A minibinder against the predicted regulator PutR

A histidine flanked by two glycines marked the binding site on PutR, a predicted GntR-family regulator of proline utilization from a plant metagenome. It sat in a short loop beside a hydrophobic helical surface edged with charged residues. All structures and outcomes described here were computed, and none was confirmed by experiment.

Target sequence: MGKGPTVVTLSWDVAAQIYKIRLLLEQSAVADCTARLTPKASAKIRAYLSEFKRAYAGDDVNLIIAVSTRLYEEIFSVAGHGVAWEVVQRLNGRISRLRVMTMKSSDRPMTGYQRIEAICNAICVLKDPVQAQRAVAEHINEAAGIAKKILEKEDGTK

Starting binder: DDEKDDMLIRIFSRLAEGGNSSAFSEVIRILKRFNDKKGSADAFEEFFEELKEQMKKEDKKDE

Predicted starting complex, target first:
């Protein structure tokens, strides 16, 4: 689902802003998704979590990203945050290479799964909007930390 | 499109750095207003124009 823009060098300063914006929008969406959760939405979210587990086990980064997109699309849809979802998708497009590199640099493939699992369980099992927001923050902050190291290495080749 | 994405990043970053400011809450209120515009030509485009207008107001306050 790439947009096909001209390739632009990404600085950590810009990437950090993108991660901060994502955190705010995704935390709002998971809280409202949890408050508005239906049995049908819960079943779809749990099915995506199963698909995530298989994608992580197969070390298939493109599938992980594709399933993540469908999962968050459902969360934002249940929350009623359609325009916010468009913003998130645009920003993810700006960091698409970095997202791939972040997933490939992980020493613990199941750590990424555990972060997504915590989000889905907070929504579907605990039904706790605050815990869902906390789980999102842990996931995004971890991804941002890895992304920072990647970009500092590229900048450090001076 | 890259110019739109850059402007989104700039606007949200500036408004989000206010923390719990009323300006960030206003952006969320604007987002919610456009989320219900099913069947409109492009709810994102209308949102984007409203967001630019809000930024102009914020810039004038700083003058």
């Amino acid at each position: 689902m790439g947009k096909g823009p001209t390739v632009v060098t990404l600085s950590w300063d810009v990437a950090a802003q993108i991660y901060k914006i994502r955190l705010l929008l995704e935390q709002s969406a998971v809280a409202d998704c949890t408050a508005r959760l239906t049995p049908k939405a819960s079943a779809k979210i749990r099915a995506y979590l199963s698909e995530f587990k298989r994608a992580y086990a197969g070390d298939d980064v493109n599938l992980i990203i594709a399933v993540s997109t469908r999962l968050y699309e459902e969360i934002f849809s249940v929350a009623g945050h359609g325009v916010a979802w468009e913003v998130v998708q645009r920003l993810n497009g700006r960091i698409s290479r970095l997202r791939v590199m972040t997933m490939k640099s992980s020493d613990r493939p199941m750590t990424g799964y555990q972060r997504i699992e915590a989000i889905c369980n907070a929504i579907c099992v605990l039904k706790d909007p605050v815990q869902a927001q906390r789980a999102v923050a842990e996931h995004i902050n971890e991804a941002a930390g890895i992304a920072k190291k990647i970009l500092e290495k590229e900048d450090g080749t001076k | 499109d890259d110019e739109k994405d850059d402007m989104l990043i700039r606007i949200f970053s500036r408004l989000a750095e206010g923390g719990n400011s009323s300006a960030f809450s206003e952006v969320i209120r604007i987002l919610k207003r456009f989320n219900d515009k099913k069947g409109s030509a492009d709810a994102f485009e209308e949102f984007f124009e409203e967001l630019k207008e809000q930024m102009k107001k914020e810039d004038k306050k700083d003058e």

In the binder's first helix, D5 and D6 formed salt bridges with target R90 and R94, and I9 lay against target Q17, I18 and L91. The second helix reached the target's histidine, H81, and the third presented two phenylalanines. Each design made substitutions in the baseline, the best binder so far, and only those that improved on it were carried forward.

The first design combined F12Y, L31F, F34N and F47N across all three helices. F12 had touched target I21 and V87, L31 target V83 and A84, and F47 target V83, which F34 only grazed. Predicted binding was impaired. No reliable pose emerged, so the loss could not be traced to any one substitution.

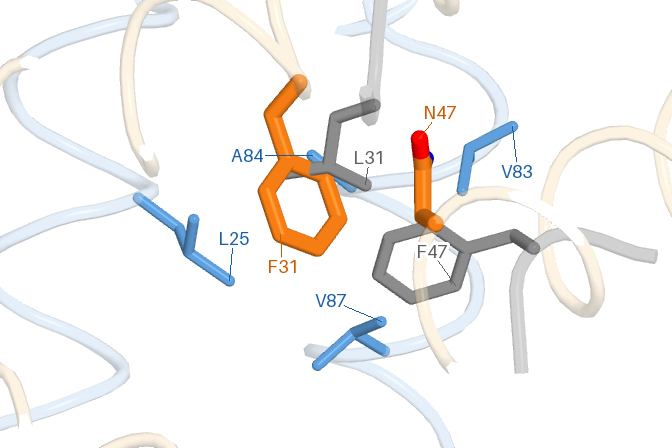
L31F and F47N near target V83, A84 and V87, with old side chains gray, new ones orange and target residues blue. Here and below, any dashes link polar atoms that lie close in one sampled model; a bond that most other predictions lack is treated as absent in the text.

F12I was next paired with N35V. F12 had met target I21 and V87, while N35, in the second helix, lay against target G80, H81 and V83 and hydrogen-bonded to the backbone of G82 and V83. The variant was predicted to perform worse than the baseline. Its placement was uncertain, but valine's side chain cannot make those bonds, which may have contributed.

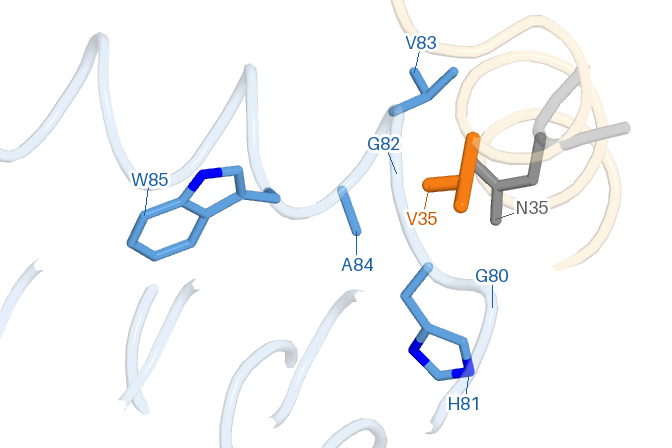
N35V, laid onto the earlier pose, beside target G80 to W85.

A16I and N35Q followed, replacing a first-helix alanine that brushed target L24 and the asparagine bonded to the target backbone. Predicted affinity rose, and both entered the baseline. I16 rested on target I21, while Q35 touched target G80 and H81 without the backbone bonds. Added hydrophobic contact may have outweighed their loss, although neither substitution was tested alone.

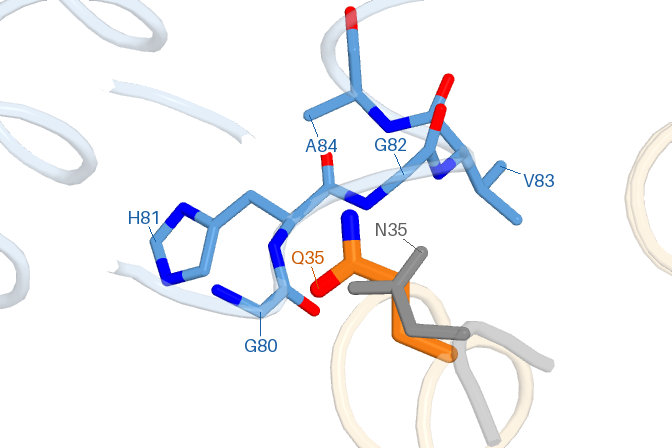
N35Q beside target G80 to A84.

Q35S and F44I altered that glutamine at target G80 and H81 and a third-helix ring lying on target E86 and R90. The prediction flagged a large affinity loss. With no dependable pose, the two effects could not be separated.

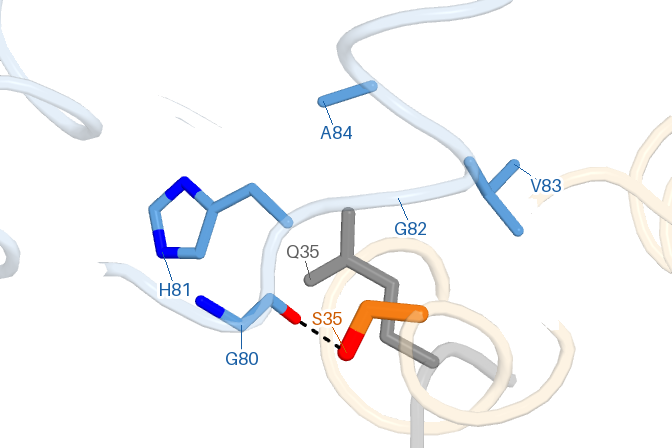
Q35S beside target G80 to A84.

Another design joined F12M, I28L, L31Q and Q35S. F12 had contacted target I21 and V87, L31 target A84, and Q35 target G80 and H81, while I28 lacked a steady partner. Modelled binding improved, and all four were kept. M12 met target I21 and L25, and L28 reached target L24 and S28. Q31 hydrogen-bonded to target H81 and the A84 backbone, and S35 restored the bonds to target G82 and V83. Backbone groups at the start of a helix often lack partners, which may explain why polar side chains suited this spot, though the gain belonged to the set.

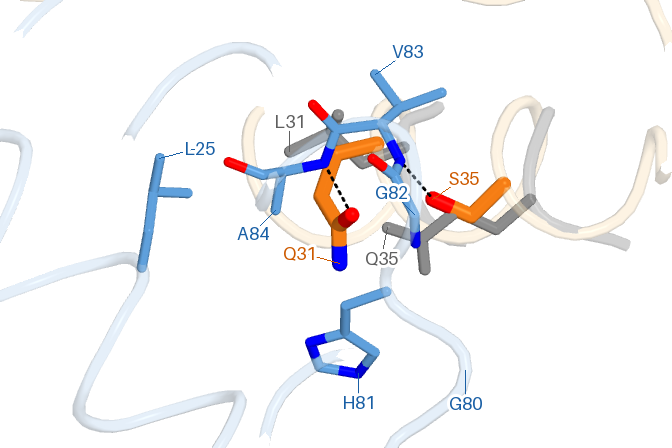
Q35S and L31Q around target H81, G82, V83 and A84.

In the first helix, D5Y and S13H replaced a salt bridge partner of target R90 and a hydrogen bond partner of target Q17. This variant was predicted to fare far worse than the baseline. It could not be placed reliably; lost charge pairing or added bulk may have been responsible.

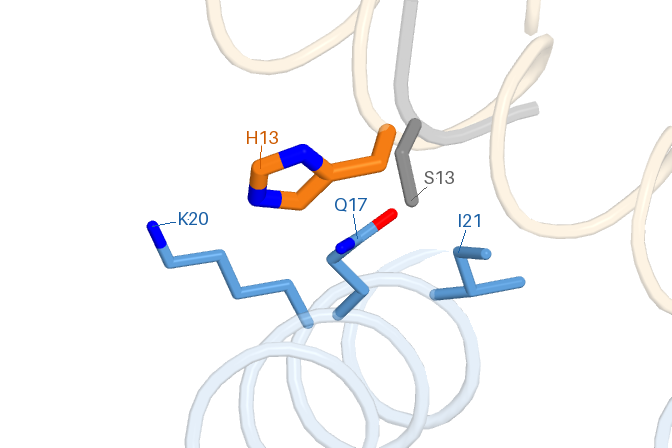
S13H near target Q17, K20 and I21.

V27I enlarged a second-helix side chain resting on target L24. Expected affinity held steady, and valine stayed. Isoleucine touched the same leucine, so the extra carbon apparently added little.

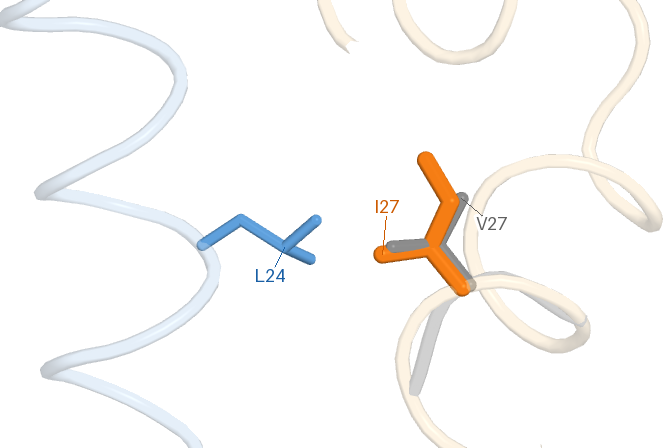
V27I beside target L24.

F44I was then combined with E63Q. F44 by now spanned target E86, V87 and R90, whereas the terminal E63 had no lasting contact. The prediction pointed to an affinity loss. I44 reached only target E86, Q63 remained unengaged, and Q31 and S35 each lost a backbone bond, suggesting a shifted fit.

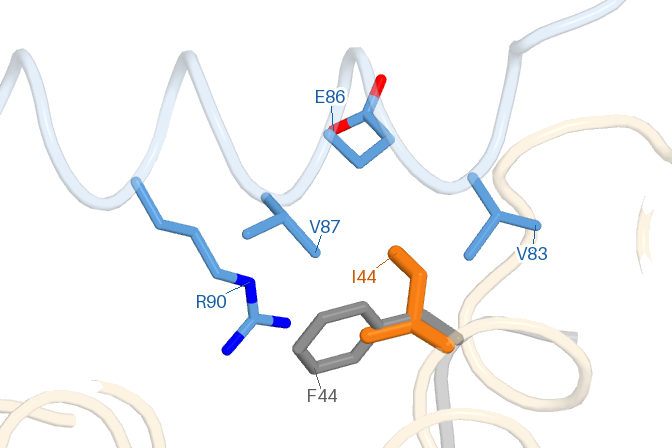
F44I near target E86, V87 and R90.

F47L changed only the third-helix ring that covered target V83 and V87. Predicted binding was severely impaired, and no trustworthy pose was found. Since leucine is also hydrophobic, the ring's size or shape probably mattered.

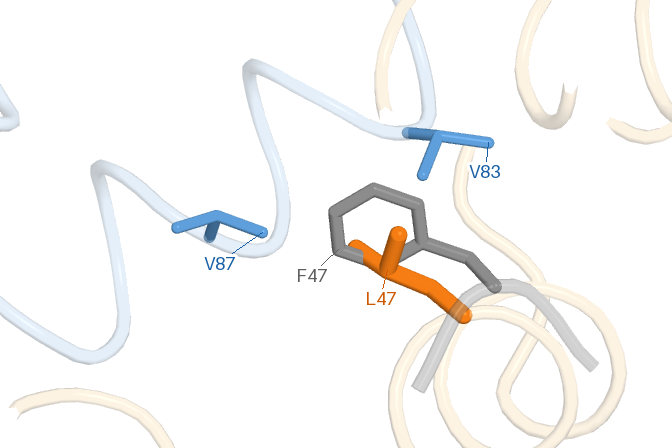
F47L beside target V83 and V87.

F44I was also made alone, at the contact with target E86, V87 and R90. The variant's computed performance was worse than the baseline's. Of those partners only E86 remained, and Q31 lost its bond to target A84. New contacts elsewhere, including a salt bridge from binder D36 to target R36, did not compensate. The shorter, branched side chain seemed unable to span what the ring had covered.

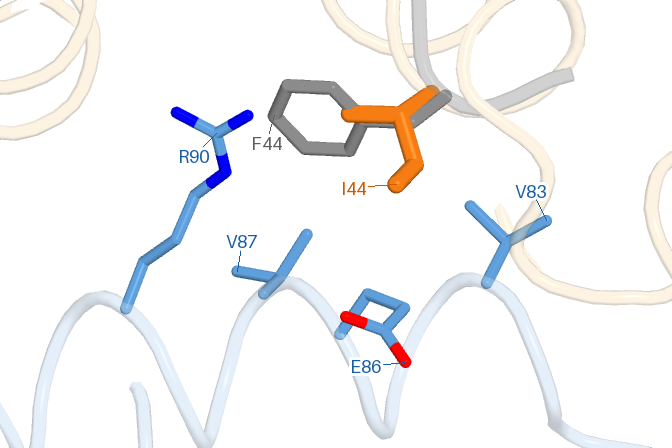
F44I facing target V83, E86, V87 and R90.

D1S, at a terminal residue that skimmed target R90, accompanied F44I in the next design. Predicted affinity fell. S1 had no steady partner, and I44 touched target V83 and E86 but missed V87 and R90. The resemblance to F44I alone suggested the same cause.

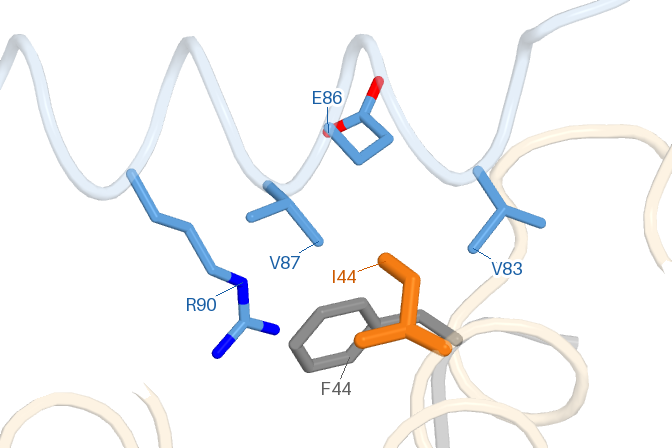
F44I with target V83, E86, V87 and R90.

L28V and F47L shortened two side chains, the first lying on target L24 and S28 and the second on target V83 and V87. A large loss of affinity was forecast. V28 made no lasting contact, L47 kept only target V83, and polar contacts from binder E17 and Q31 disappeared. Both replacements probably lacked reach, although F47L alone had already been very costly.

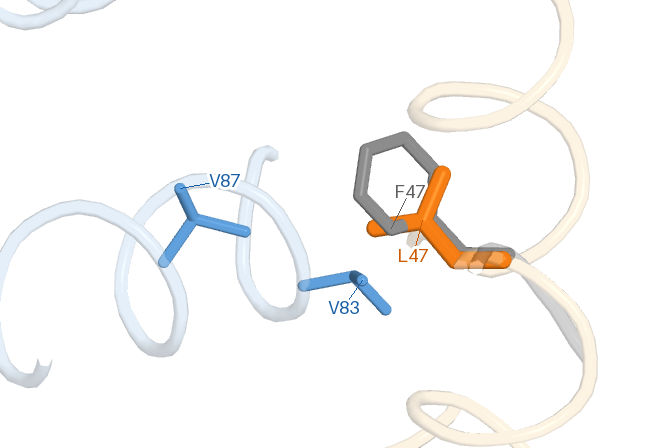
F47L near target V83 and V87.

E17Y and F44V replaced a loop glutamate paired with target K20 and the ring over target E86, V87 and R90. Binding was impaired in the prediction. Y17 leaned on target K20 without a salt bridge, and V44 retained only target E86. This echoed isoleucine at position 44, though the lost charge may also have counted.

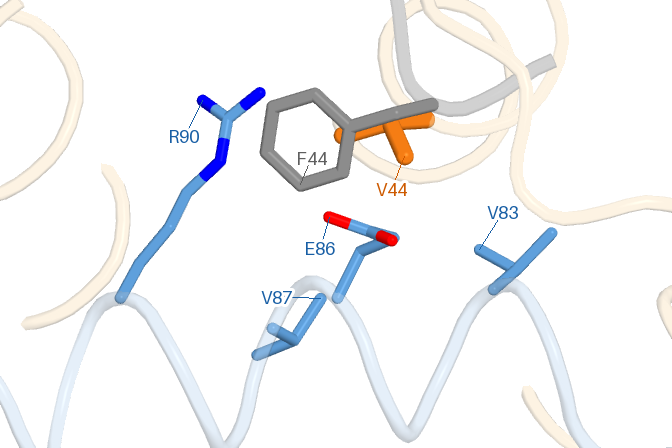
F44V near target E86, V87 and R90.

F34L and M55A involved a second-helix residue that scarcely reached target V83 and a third-helix residue with no regular contact. The variant was predicted to outperform the baseline and replaced it. L34 remained marginal and A55 unengaged, while Q31 gained contact with target V83. These small differences did not clearly explain the gain.

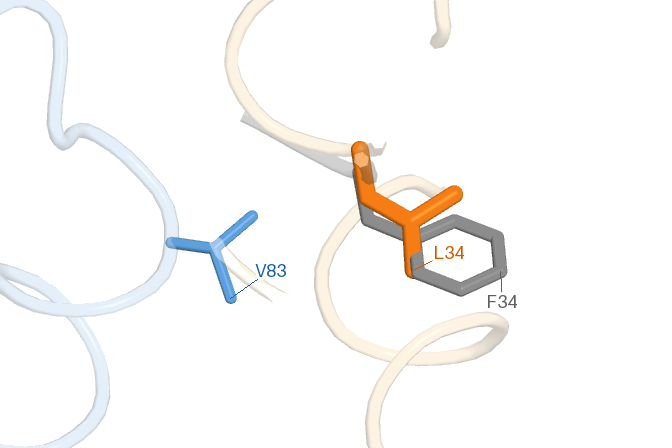
F34L beside target V83.

L8K changed a first-helix leucine that lay against target V87. Modelled affinity fell. The lysine sat near target R90, so a hydrophobic contact had probably been traded for repulsion between positive charges.

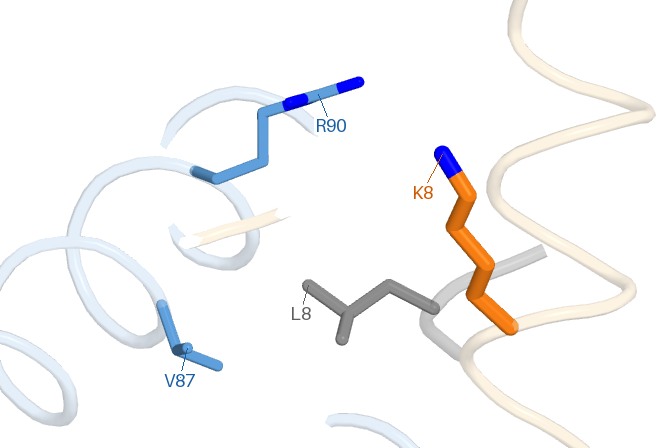
L8K near target V87 and R90.

S35Y replaced the serine that touched target H81 and bonded to the backbone of G82 and V83. The calculation signalled an affinity loss. Tyrosine lay against target G80 and G82 with neither bond, presumably because its hydroxyl extended too far to take the place of serine's.

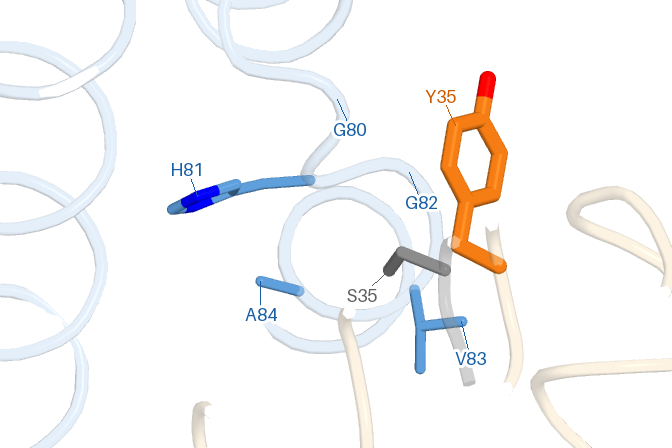
S35Y beside target G80 to A84.

Q31Y and K32Q altered second-helix neighbors. Q31 had contacted target H81, V83 and A84, bonding to the A84 backbone, and K32 had touched target H81 and paired with target D32. Predicted binding was impaired. Y31 only brushed target V83, and although Q32 bonded to the backbone of target G82 and A84, the salt bridge and one S35 bond were gone. The new bonds apparently did not repay those losses.

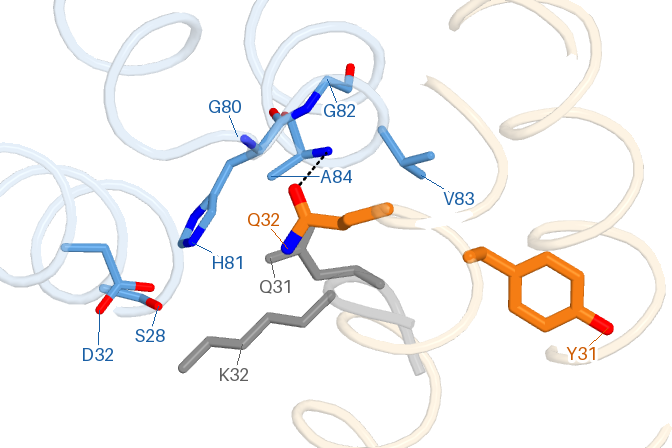
K32Q and Q31Y near target D32 and G80 to A84.

K37A, in a loop, and E46L, in the third helix, changed residues without stable target partners. The variant was computed to be on par with the baseline and was not adopted. Neither new residue engaged the target, consistent with positions outside the interface.

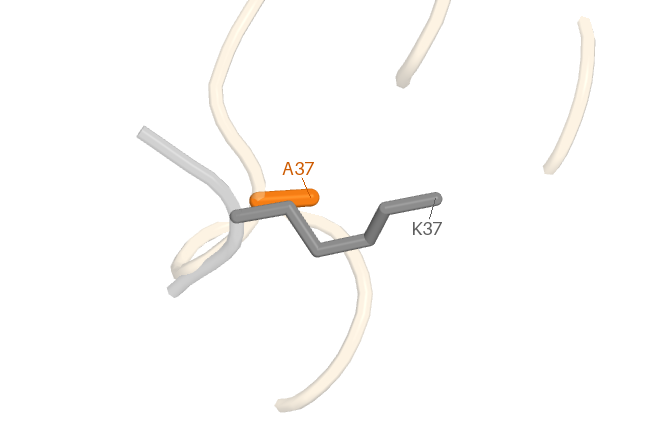
K37A, with no target residue close enough to be drawn.

F24Q replaced a second-helix ring resting on target L24. Predicted affinity rose, and the substitution was kept. Glutamine touched the same leucine, while binder S13 lost its hydrogen bond to target Q17, so the contacts did not account for the improvement.

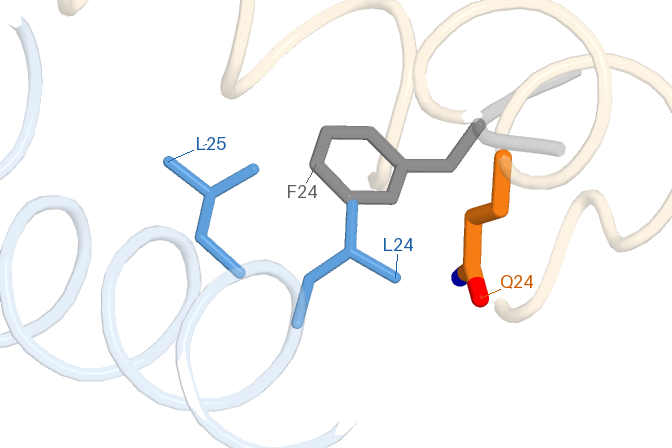
F24Q beside target L24 and L25.

This design was the best overall, with a confidently modelled interface and far better predicted binding than the start. It carried F12M, A16I, F24Q, I28L, L31Q, F34L, N35S and M55A.

Final binder: DDEKDDMLIRIMSRLIEGGNSSAQSEVLRIQKRLSDKKGSADAFEEFFEELKEQAKKEDKKDE

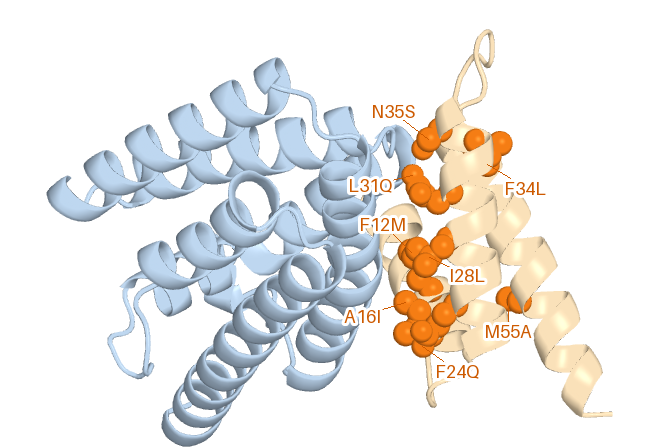
The final complex, with the target pale blue, the binder pale orange and side chains that differ from the start as orange spheres.

The predictions favored phenylalanines at binder positions 44 and 47, together covering target V83, E86, V87 and R90. The best design extended that cover with hydrophobic L8, I9, M12, I16 and L28 over target I18, I21, L24, L25, V87 and L91, although glutamine was preferred to phenylalanine at binder position 24. Around target H81, the favored arrangement was polar, with Q31 and S35 bonding to the target backbone from G82 to A84. Binder D5, D6 and K32 complemented the charges of target R90, R94 and D32. The predictions argued against smaller aliphatic residues at binder positions 44 and 47, a positive charge at 8 and a bulky ring at 35, and, on the weaker evidence of combined substitutions, against aromatic residues at 31 or replacing D5 and S13 together.